# Fitting a nanobody to a DUF2442 protein

The surface this nanobody covers is a stretch of β-sheet and its adjoining loops, where hydrophobic side chains lie among acidic ones. It belongs to our target, a DUF2442 domain-containing protein from Actinomycetota.

Target sequence, possibly one domain of the protein: MLEVTVLRPYAQFPDETVIAYSDIREDQTVEIAIERPRDWGFDSARCLMPAYRWFDIDGFSDKDLAGFELFLRNNAPLIFEFANDPNSGWRAA

Starting nanobody: QVQLQESGGGLVQPGGSLRLSCAASGFTVSGYSMGWVRQAPGEGREWVSAISRYLGLTYYADSVKGRFTIARDNVKNTLYLLMDSLKSDDTAVYYCARRLGPGRGGRRGPFYWGQGTQVTVSS

Predicted structure:
Amino acid sequence: MLEVTVLRPYAQFPDETVIAYSDIREDQTVEIAIERPRDWGFDSARCLMPAYRWFDIDGFSDKDLAGFELFLRNNAPLIFEFANDPNSGWRAA
Amino acid sequence: QVQLQESGGGLVQPGGSLRLSCAASGFTVSGYSMGWVRQAPGEGREWVSAISRYLGLTYYADSVKGRFTIARDNVKNTLYLLMDSLKSDDTAVYYCARRLGPGRGGRRGPFYWGQGTQVTVSS
């Protein structure tokens, strides 16, 4: 069985952390992936919205995740708008 | 059982090219952040390139940027390092490395290693 989750970039932070989102799922959830470059490779984590359930955490501290969750909560309306539109994408400033 | 087997090293002249391979077993290369670490005689280990778990983002050390390319082949379950324009300073043992995985927040260095493959750049 081939399982593919398509992730599209939503934001890139000054430290080069990238936050990406999936298409909306049938159960009305969106999967978030967060990746941060380190001198040891990449830190990563996933979050399922709107429950904000974190999983597959590798390298991020609890403080990191709390900051990302605040970001996701503040951005949830736009993230869900993008996730519902398969032709939407990163919007330049 | 996680195993990493490096190959493809050898003796090349300056300006030459090599492709290193890291055959993985016990896990899927696309499921983890992986990379290449090198160690020259009498020096510490240097993380020269990495590829991210989910998005395929790449990192390169400044000393190799523009000359080295990291790639994954999910069909062969293999990580590659394509090295061009090799310099004598690139002489080292090159190790494939994988992050230990989820639950290892904030830690440096803990990863699985291969046995290494020697790259020697000499005229």
């Amino acid at each position: 069985m081939l399982e593919v989750t398509v992730l599209r970039p939503y934001a890139q932070f000054p430290d080069e952390t990238v936050i990406a989102y999936s298409d909306i799922r049938e159960d009305q959830t969106v999967e978030i992936a967060i990746e941060r470059p380190r001198d040891w490779g990449f830190d990563s984590a996933r979050c399922l919205m709107p429950a904000y359930r974190w999983f597959d955490i590798d390298g991020f501290s609890d403080k990191d995740l709390a900051g990302f969750e605040l970001f996701l909560r503040n951005n949830a309306p736009l993230i869900f708008e993008f996730a519902n539109d398969p032709n939407s994408g990163w919007r330049a400033a | 059982q996680v195993q990493l087997q490096e190959s493809g090293g050898g003796l090349v002249q300056p300006g030459g090219s090599l492709r290193l391979s890291c055959a993985a077993s016990g896990f899927t290369v696309s499921g983890y952040s992986m990379g290449w670490v090198r160690q020259a005689p009498g020096e510490g280990r240097e993380w020269v390139s990495a590829i991210s778990r989910y998005l395929g983002l790449t990192y390169y050390a400044d000393s190799v940027k523009g000359r080295f390319t990291i790639a994954r082949d999910n069909v062969k379950n293999t990580l590659y390092l394509l090295m061009d324009s090799l310099k004598s300073d690139d002489t080292a043992v090159y190790y494939c490395a994988r992050r230990l995985g989820p639950g290892r927040g904030g830690r440096r260095g803990p990863f699985y290693w291969g046995q290494g493959t020697q790259v020697t750049v000499s005229s």

Every structure and binding effect discussed here is computed rather than measured. Numbering runs sequentially along each chain, without an antibody scheme, and residues belong to the nanobody unless identified as the target's. Each candidate is built from and compared with the best design so far, the reference.

## 1. Positions 55 and 99

How would you describe the impact of Leu55Arg with Arg99Gln on binding? Strongly negative, by prediction.

Leu55, in the CDR2 binding loop, nestles against target Leu7, Val18, Ala20 and Glu35, while Arg99 in CDR3 forms a salt bridge with target Asp58. The candidate cannot be placed reliably, so its contacts are unknown. Charge in a greasy patch or the missing bridge could be responsible.

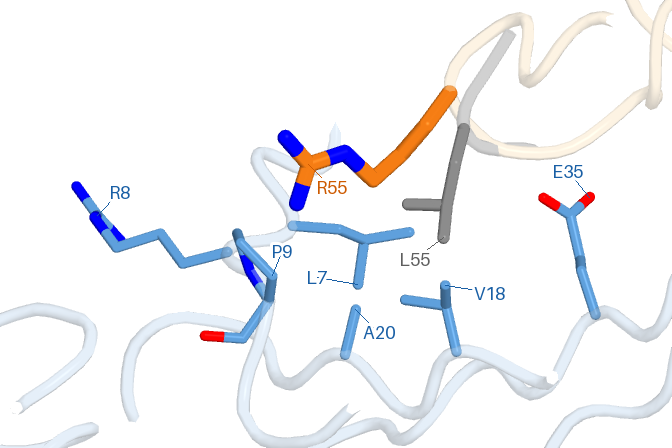
Leu55Arg is laid onto the earlier pose near target Leu7, Val18 and Ala20, with the old side chain gray, the new one orange and target residues blue. Each close-up shows one of several predicted models, with close polar atoms joined by dashes; the discussion ignores those that don't recur across predictions.

## 2. Positions 52, 101 and 103

Would dropping the candidate with Ser52Thr, Gly101Thr and Gly103Ala mean missing a better binder? No, predicted binding falls sharply.

Ser52 in CDR2 hydrogen-bonds to target Glu35 and rests against target Phe42. No dependable complex emerges for the candidate. Threonine keeps the hydroxyl, but its methyl may crowd the site, and replacing the glycines may restrict CDR3.

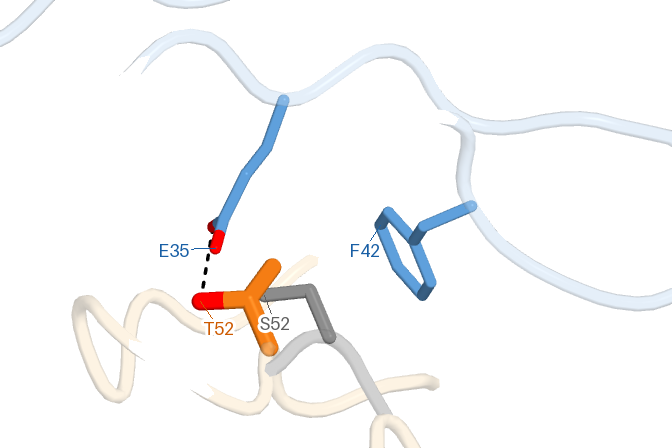
Ser52Thr is shown with target Glu35 and Phe42.

## 3. Positions 51 and 105

What verdict describes the predicted effect of Ile51Asp with Gly105Asp? Negligible, so the starting design remains the reference.

Position 51 only grazes target Phe42 either way. Asp105 gains a backbone hydrogen bond to target Gly59, and Tyr59 now meets target Asp39. Neither new side chain engages the target much, which may explain the tolerance.

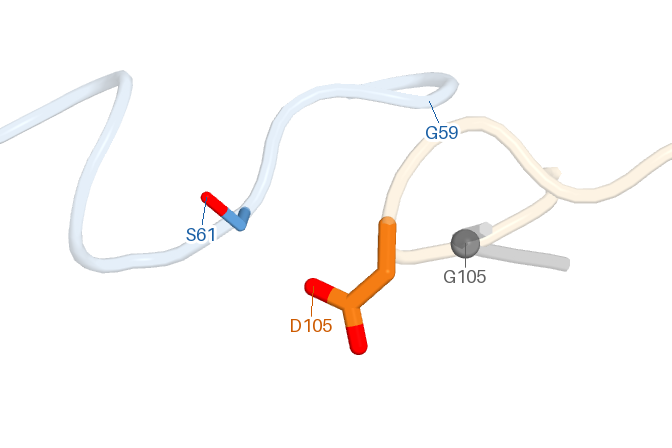
Gly105Asp is shown near target Gly59 and Ser61, with the old binder laid onto the new pose.

## 4. Positions 33, 52 and 111

What happens to binding with Ser33Ile, Ser52Phe and Phe111Ile? It is predicted to drop steeply.

In the reference, Ser33 in CDR1 hydrogen-bonds to the backbone of target Phe42, and Phe111 leans on target Trp40. The candidate has no convincing placement. Both serines trade a bonding hydroxyl for hydrophobic bulk, plausibly too much for the space.

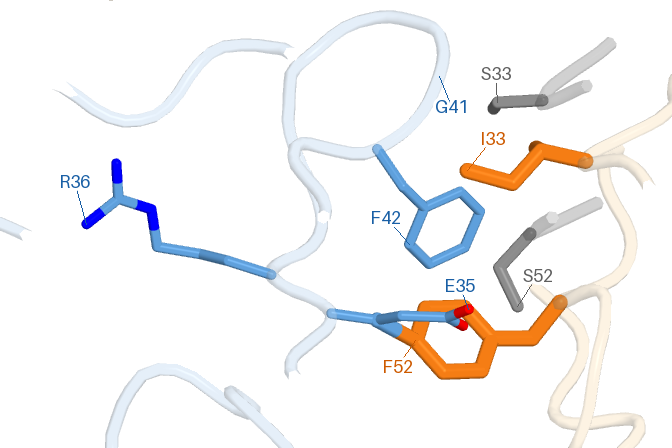
Ser52Phe and Ser33Ile are shown with target Glu35 and Phe42.

## 5. Positions 51, 54 and 59

How would you rate Ile51Trp, Tyr54Lys and Tyr59Pro together? Very damaging to modelled binding.

Tyr54 lies across target Ala33, Glu35, Ser44 and Arg46, and Tyr59 contacts target Phe42. Lysine might be repelled by that arginine, while proline or tryptophan could distort the strands flanking CDR2. Without a trustworthy complex, these remain guesses.

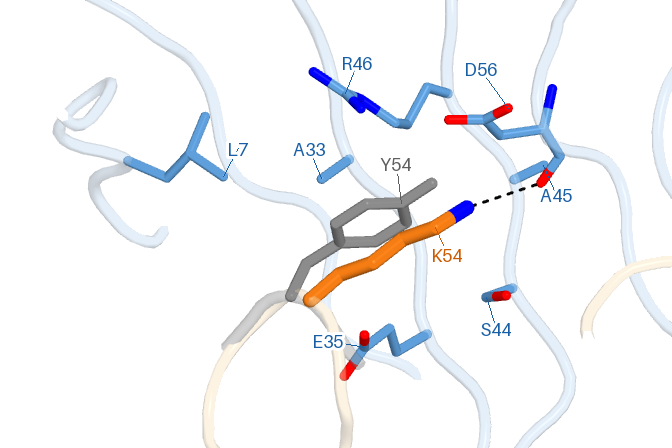
Tyr54Lys is shown with target Ala33, Glu35, Ser44 and Arg46.

## 6. Positions 54, 57, 104 and 108

If we skip the combination of Tyr54Phe, Leu57Phe, Arg104Glu and Arg108Met, do we miss anything? No, it is expected to bind far worse.

Leu57 normally sits against target Val18 and Phe42, and Arg108 pairs with target Asp39. The new arrangement is uncertain. Phenylalanine may overfill the leucine's place, and methionine cannot form the salt bridge.

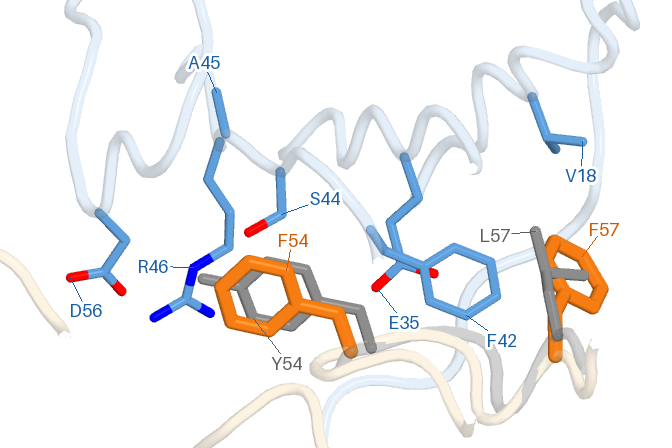
Tyr54Phe and Leu57Phe are shown with target Val18, Glu35, Phe42 and Arg46.

## 7. Positions 33 and 54

What is predicted for Ser33Asn with Tyr54Leu? Improvement, and both changes enter the reference.

Asn33 keeps the hydrogen bond to the backbone of target Phe42 and also presses against that residue. Leu54 still covers target Glu35, Ser44 and Arg46. Next door, Arg53 gains hydrogen bonds to target Ser44 and the backbone of target Asp56, perhaps because leucine leaves it room. These gains apparently outweigh lost packing, including that of Arg108 and Phe111 against target Trp40, though neither change can claim sole credit.

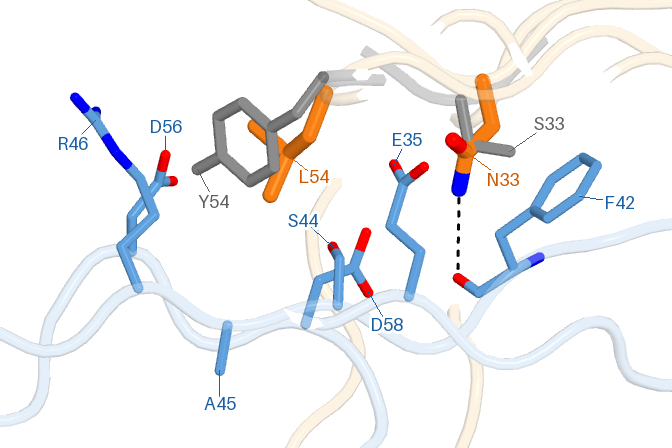
Tyr54Leu and Ser33Asn are shown with target Glu35, Phe42, Ser44 and Asp56.

## 8. Positions 101, 102 and 111

Where does binding go with Gly101Pro, Pro102Val and Phe111Ala? Up, by prediction, making this the new reference.

Pro102 rests against target Asp58, whereas Val102 hydrogen-bonds to it through the backbone. Valine has the amide hydrogen that proline lacks, and a proline at 101 may steady the loop. Ala111 gives up only a faint contact with target Trp40. Meanwhile Leu55 and Leu57 extend their packing, and Tyr59 lets go of target Glu16 and Pro37.

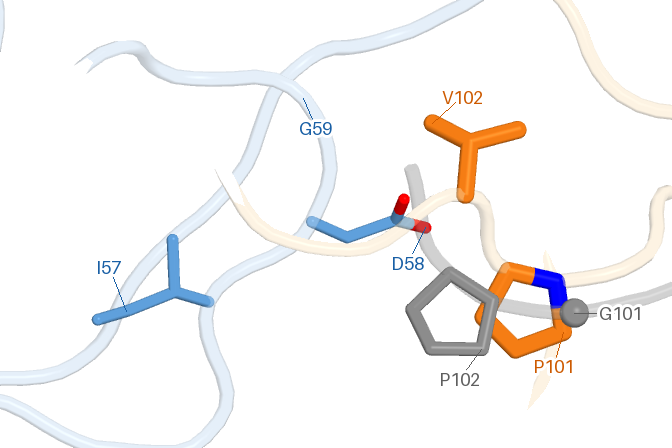
Pro102Val and Gly101Pro are shown with target Ile57, Asp58 and Gly59.

## 9. Positions 31, 101 and 104

What impact would you expect from Gly31Tyr, Pro101Ala and Arg104Asp? A negative one, according to the computation.

Arg104 lies against target Ile57 and forms a salt bridge with target Asp62, while Asp104 holds no lasting contact. The nanobody shifts, and Leu57 loses packing. An acid may be unwelcome beside this acidic loop, although the other changes could contribute without altering their own contacts.

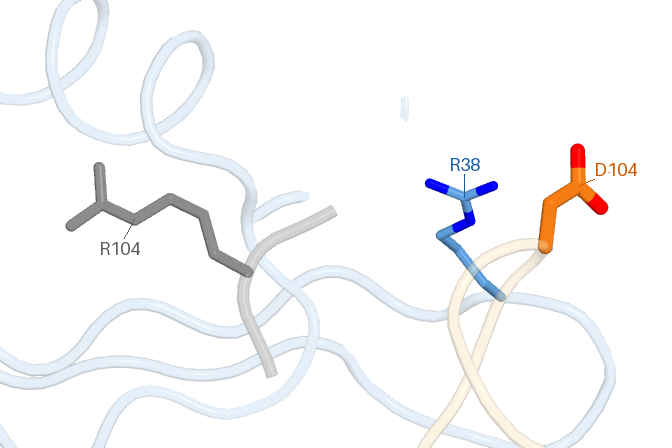
Arg104Asp is shown with target Arg38, the old binder laid onto the new pose.

## 10. Positions 52, 59 and 99

Suppose we set aside Ser52Glu with Tyr59Trp and Arg99Trp: do we lose a better binder? No, computed binding is much poorer.

Tyr59 and Arg99 both contact target Trp40 in this reference. The candidate finds no reliable fit. Glutamate at 52 would face the like charge of target Glu35, and the added tryptophans may be too bulky.

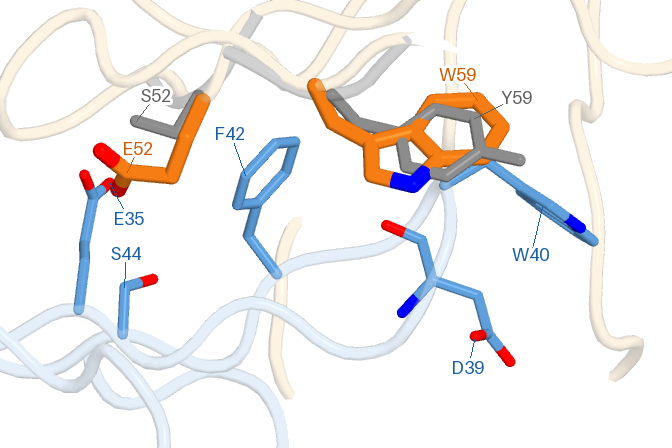
Ser52Glu and Tyr59Trp are laid onto the earlier pose near target Glu35, Asp39, Trp40 and Phe42.

## 11. Positions 55, 59 and 103

Can you sum up Leu55Phe, Tyr59Phe and Gly103Leu? Decline, and the predicted drop is large.

Leu55 fills its hydrophobic patch, and Gly103 shares a backbone hydrogen bond with target Gly59. The new contacts cannot be read with confidence. A rigid ring may not fit where leucine does, or position 103 may need glycine's flexibility.

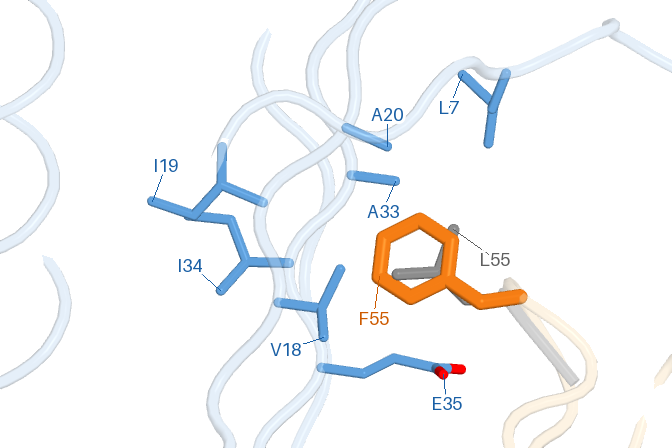
Leu55Phe is shown with target Leu7, Val18, Ala20 and Ala33.

## 12. Positions 51, 55 and 57

What becomes of binding with Ile51Leu, Leu55Lys and Leu57Asn? It is expected to weaken greatly.

Leu55 and Leu57 together cover the surface from target Leu7 across to target Phe42. No credible binding geometry survives, probably because charged and polar side chains pay to shed water against such a nonpolar surface.

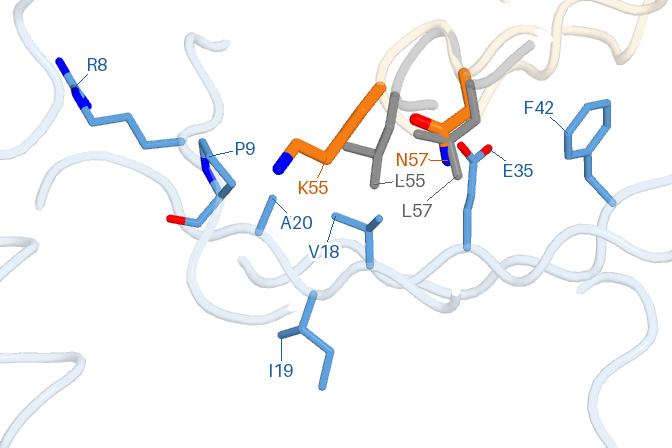
Leu55Lys and Leu57Asn are laid onto the earlier pose near target Val18, Ala20 and Phe42.

## 13. Positions 52, 102 and 105

How would you judge Ser52His, Val102Asn and Gly105Gln? Strongly unfavorable for predicted binding.

The backbones of Val102 and Gly105 hold the loop around target Gly59, but the candidate's placement is unresolved. Histidine may simply be too large for the serine's niche, though the CDR3 changes could share the blame.

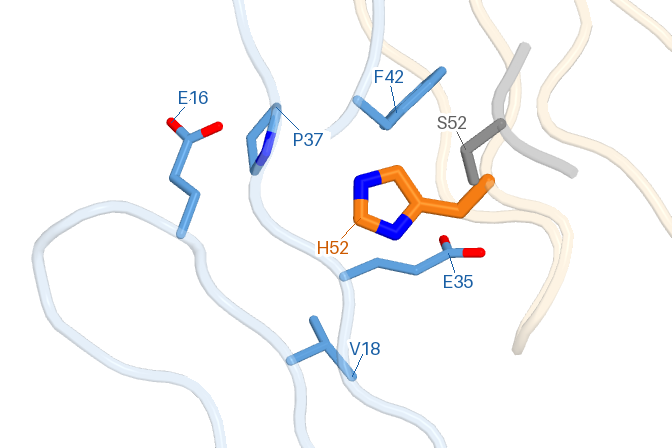
Ser52His is shown with target Val18, Glu35, Pro37 and Phe42.

## 14. Positions 59, 99, 100 and 104

Would passing over Tyr59Asn, Arg99Glu, Leu100Glu and Arg104Pro cost us a better binder? Yes, this candidate is predicted to bind better and becomes the reference.

Pro104 rests on target Ser61, replacing the arginine's contacts with target Ile57 and Asp62, so that salt bridge appears dispensable. Asn59 only skims the surface, Glu99 still meets target Trp40, and position 100 stays out of contact. Arg108 gives up its bridge to target Asp39, settles against target Arg38 and Phe42, and hydrogen-bonds to the latter's backbone. That rearrangement may explain the gain, but cannot be traced to one change.

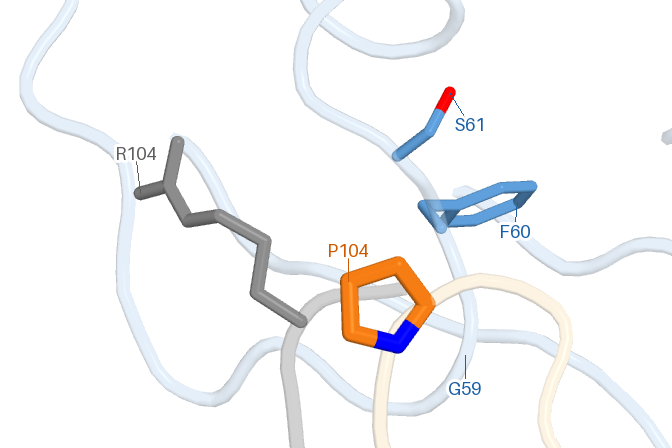
Arg104Pro is shown near target Gly59, Phe60 and Ser61, with the old binder laid onto the new pose.

## 15. Positions 33, 59 and 105

Which word fits binding after Asn33Trp, Asn59His and Gly105Tyr? Weaker, as modelled.

Trp33 spreads over target Trp40, Gly41 and Phe42, and His59 hydrogen-bonds to the backbone of target Arg38. However, position 105 loses its bond to target Gly59, and Arg108 loses its hold on target Arg38 and Phe42. The larger residues may displace contacts worth more than those they add.

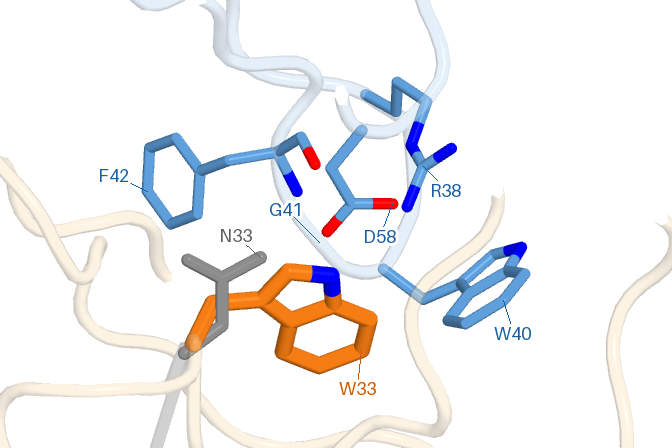
Asn33Trp is shown with target Trp40, Gly41 and Phe42.

## 16. Positions 99, 108 and 109

Which way does binding move with Glu99Thr, Arg108Asn and Gly109Ile? Down, the prediction says.

In the reference, Arg108 forms salt bridges with target Asp43 and Asp58. Asn108 reaches the backbone of target Arg38 but, being neutral, cannot replace them, a plausible source of the decline. Positions 99 and 109 also leave target Trp40, and Val102 loses its bond to target Asp58.

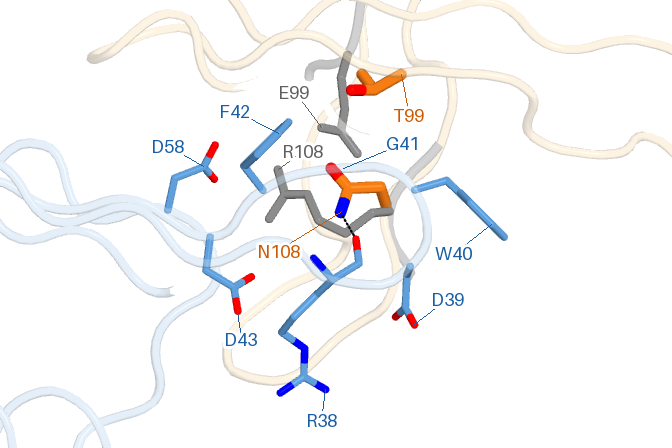
Arg108Asn and Glu99Thr are shown with target Arg38, Trp40, Asp43 and Asp58.

## 17. Positions 33, 54, 59 and 104

How would you describe the effect of Asn33Ser, Leu54Tyr, Asn59Tyr and Pro104Ile? Heavily negative for computed binding.

Ser33 keeps only a light touch on target Phe42, Tyr59 contributes little contact, and Ile104 adds packing against target Ile57. Tyr54 hydrogen-bonds to target Asp56, while Arg53 loses its hydrogen bonds to target Glu35, Ser44 and Asp56. The tyrosine may be competing with its neighbor.

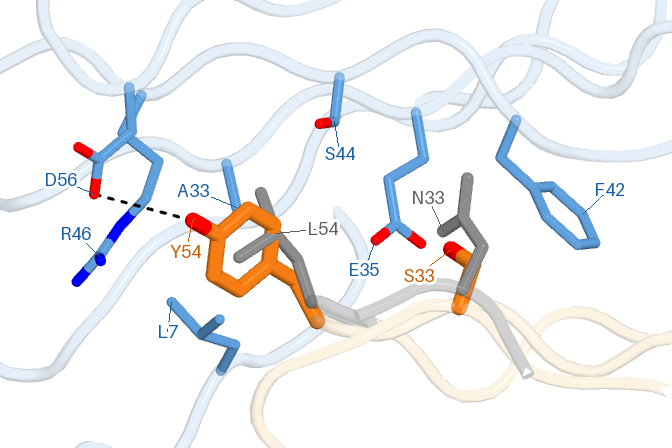
Leu54Tyr and Asn33Ser are shown with target Glu35, Phe42, Ser44 and Asp56.

## 18. Positions 52 and 101

If we leave out Ser52Arg with Pro101Asn, do we overlook a better binder? No, predicted affinity is far lower.

Pro101 merely brushes target Asp58, so suspicion falls on arginine crowding target Glu35 and Phe42 despite a complementary charge. As with the other replacements of Ser52, no well-defined complex forms, although each comes with additional changes.

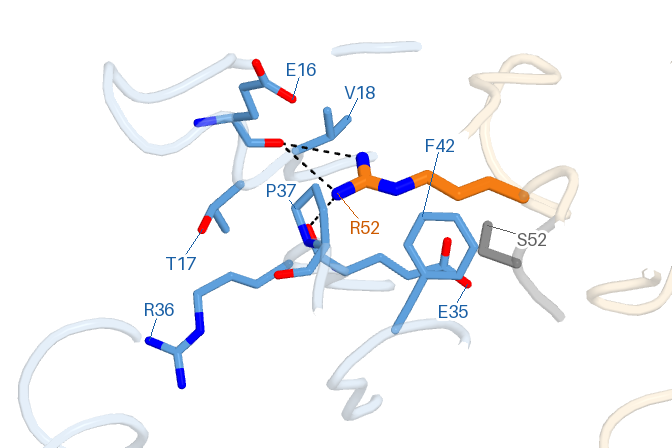
Ser52Arg is shown with target Glu16, Val18, Glu35 and Phe42.

## 19. Positions 54, 99 and 108

What happens to binding with Leu54Tyr, Glu99Arg and Arg108Gly? It is predicted to fall a long way.

Arg99 keeps contact with target Trp40, but Gly108 retains none of the interactions of Arg108. Tyr54 again bonds to target Asp56 while Arg53 loses the same hydrogen bonds, which supports the idea of competition without proving it.

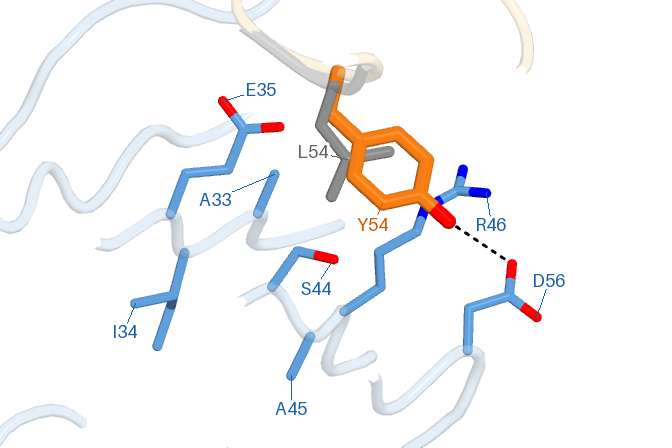
Leu54Tyr is shown with target Glu35, Ser44, Arg46 and Asp56.

## What does this target want?

The best design is candidate 14, predicted to bind far better than the start. It carries Ser33Asn, Tyr54Leu, Tyr59Asn, Arg99Glu, Leu100Glu, Gly101Pro, Pro102Val, Arg104Pro and Phe111Ala.

Final nanobody: QVQLQESGGGLVQPGGSLRLSCAASGFTVSGYNMGWVRQAPGEGREWVSAISRLLGLTNYADSVKGRFTIARDNVKNTLYLLMDSLKSDDTAVYYCAREEPVGPGGRRGPAYWGQGTQVTVSS

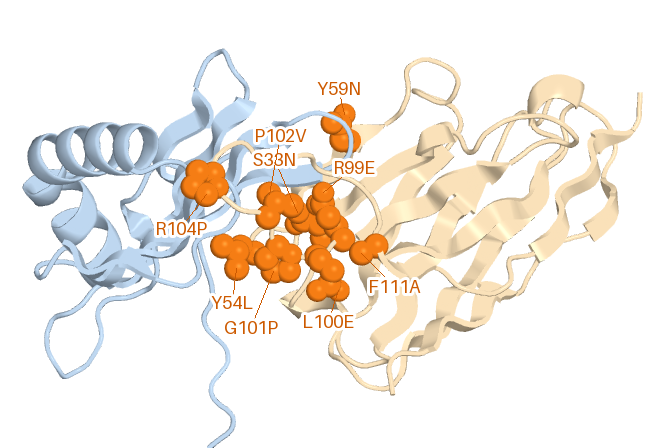
The final complex shows the target in pale blue and the binder in pale orange, with side chains that differ from the start as orange spheres.

Because every candidate combines changes, preferences at single positions are inferences. In CDR2, the predictions favor a small serine at 52 bonding to target Glu35, an arginine at 53 reaching target Ser44 and Asp56, and leucines at 54, 55 and 57 covering the sheet. In CDR1, they favor asparagine at 33 against target Phe42.

In CDR3, they favor backbone hydrogen bonds from Val102 and Gly105 to the loop around target Gly59, prolines at 101 and 104, and an arginine at 108 pairing with target Asp43 and Asp58. Trp47, Ala50, Glu99 and Pro110 supply packing around target Trp40.

The predictions discourage anything larger than serine at 52, aromatic or polar replacements for the CDR2 leucines, bulky hydrophobic residues at 33, acids at 104 and removal of Arg108.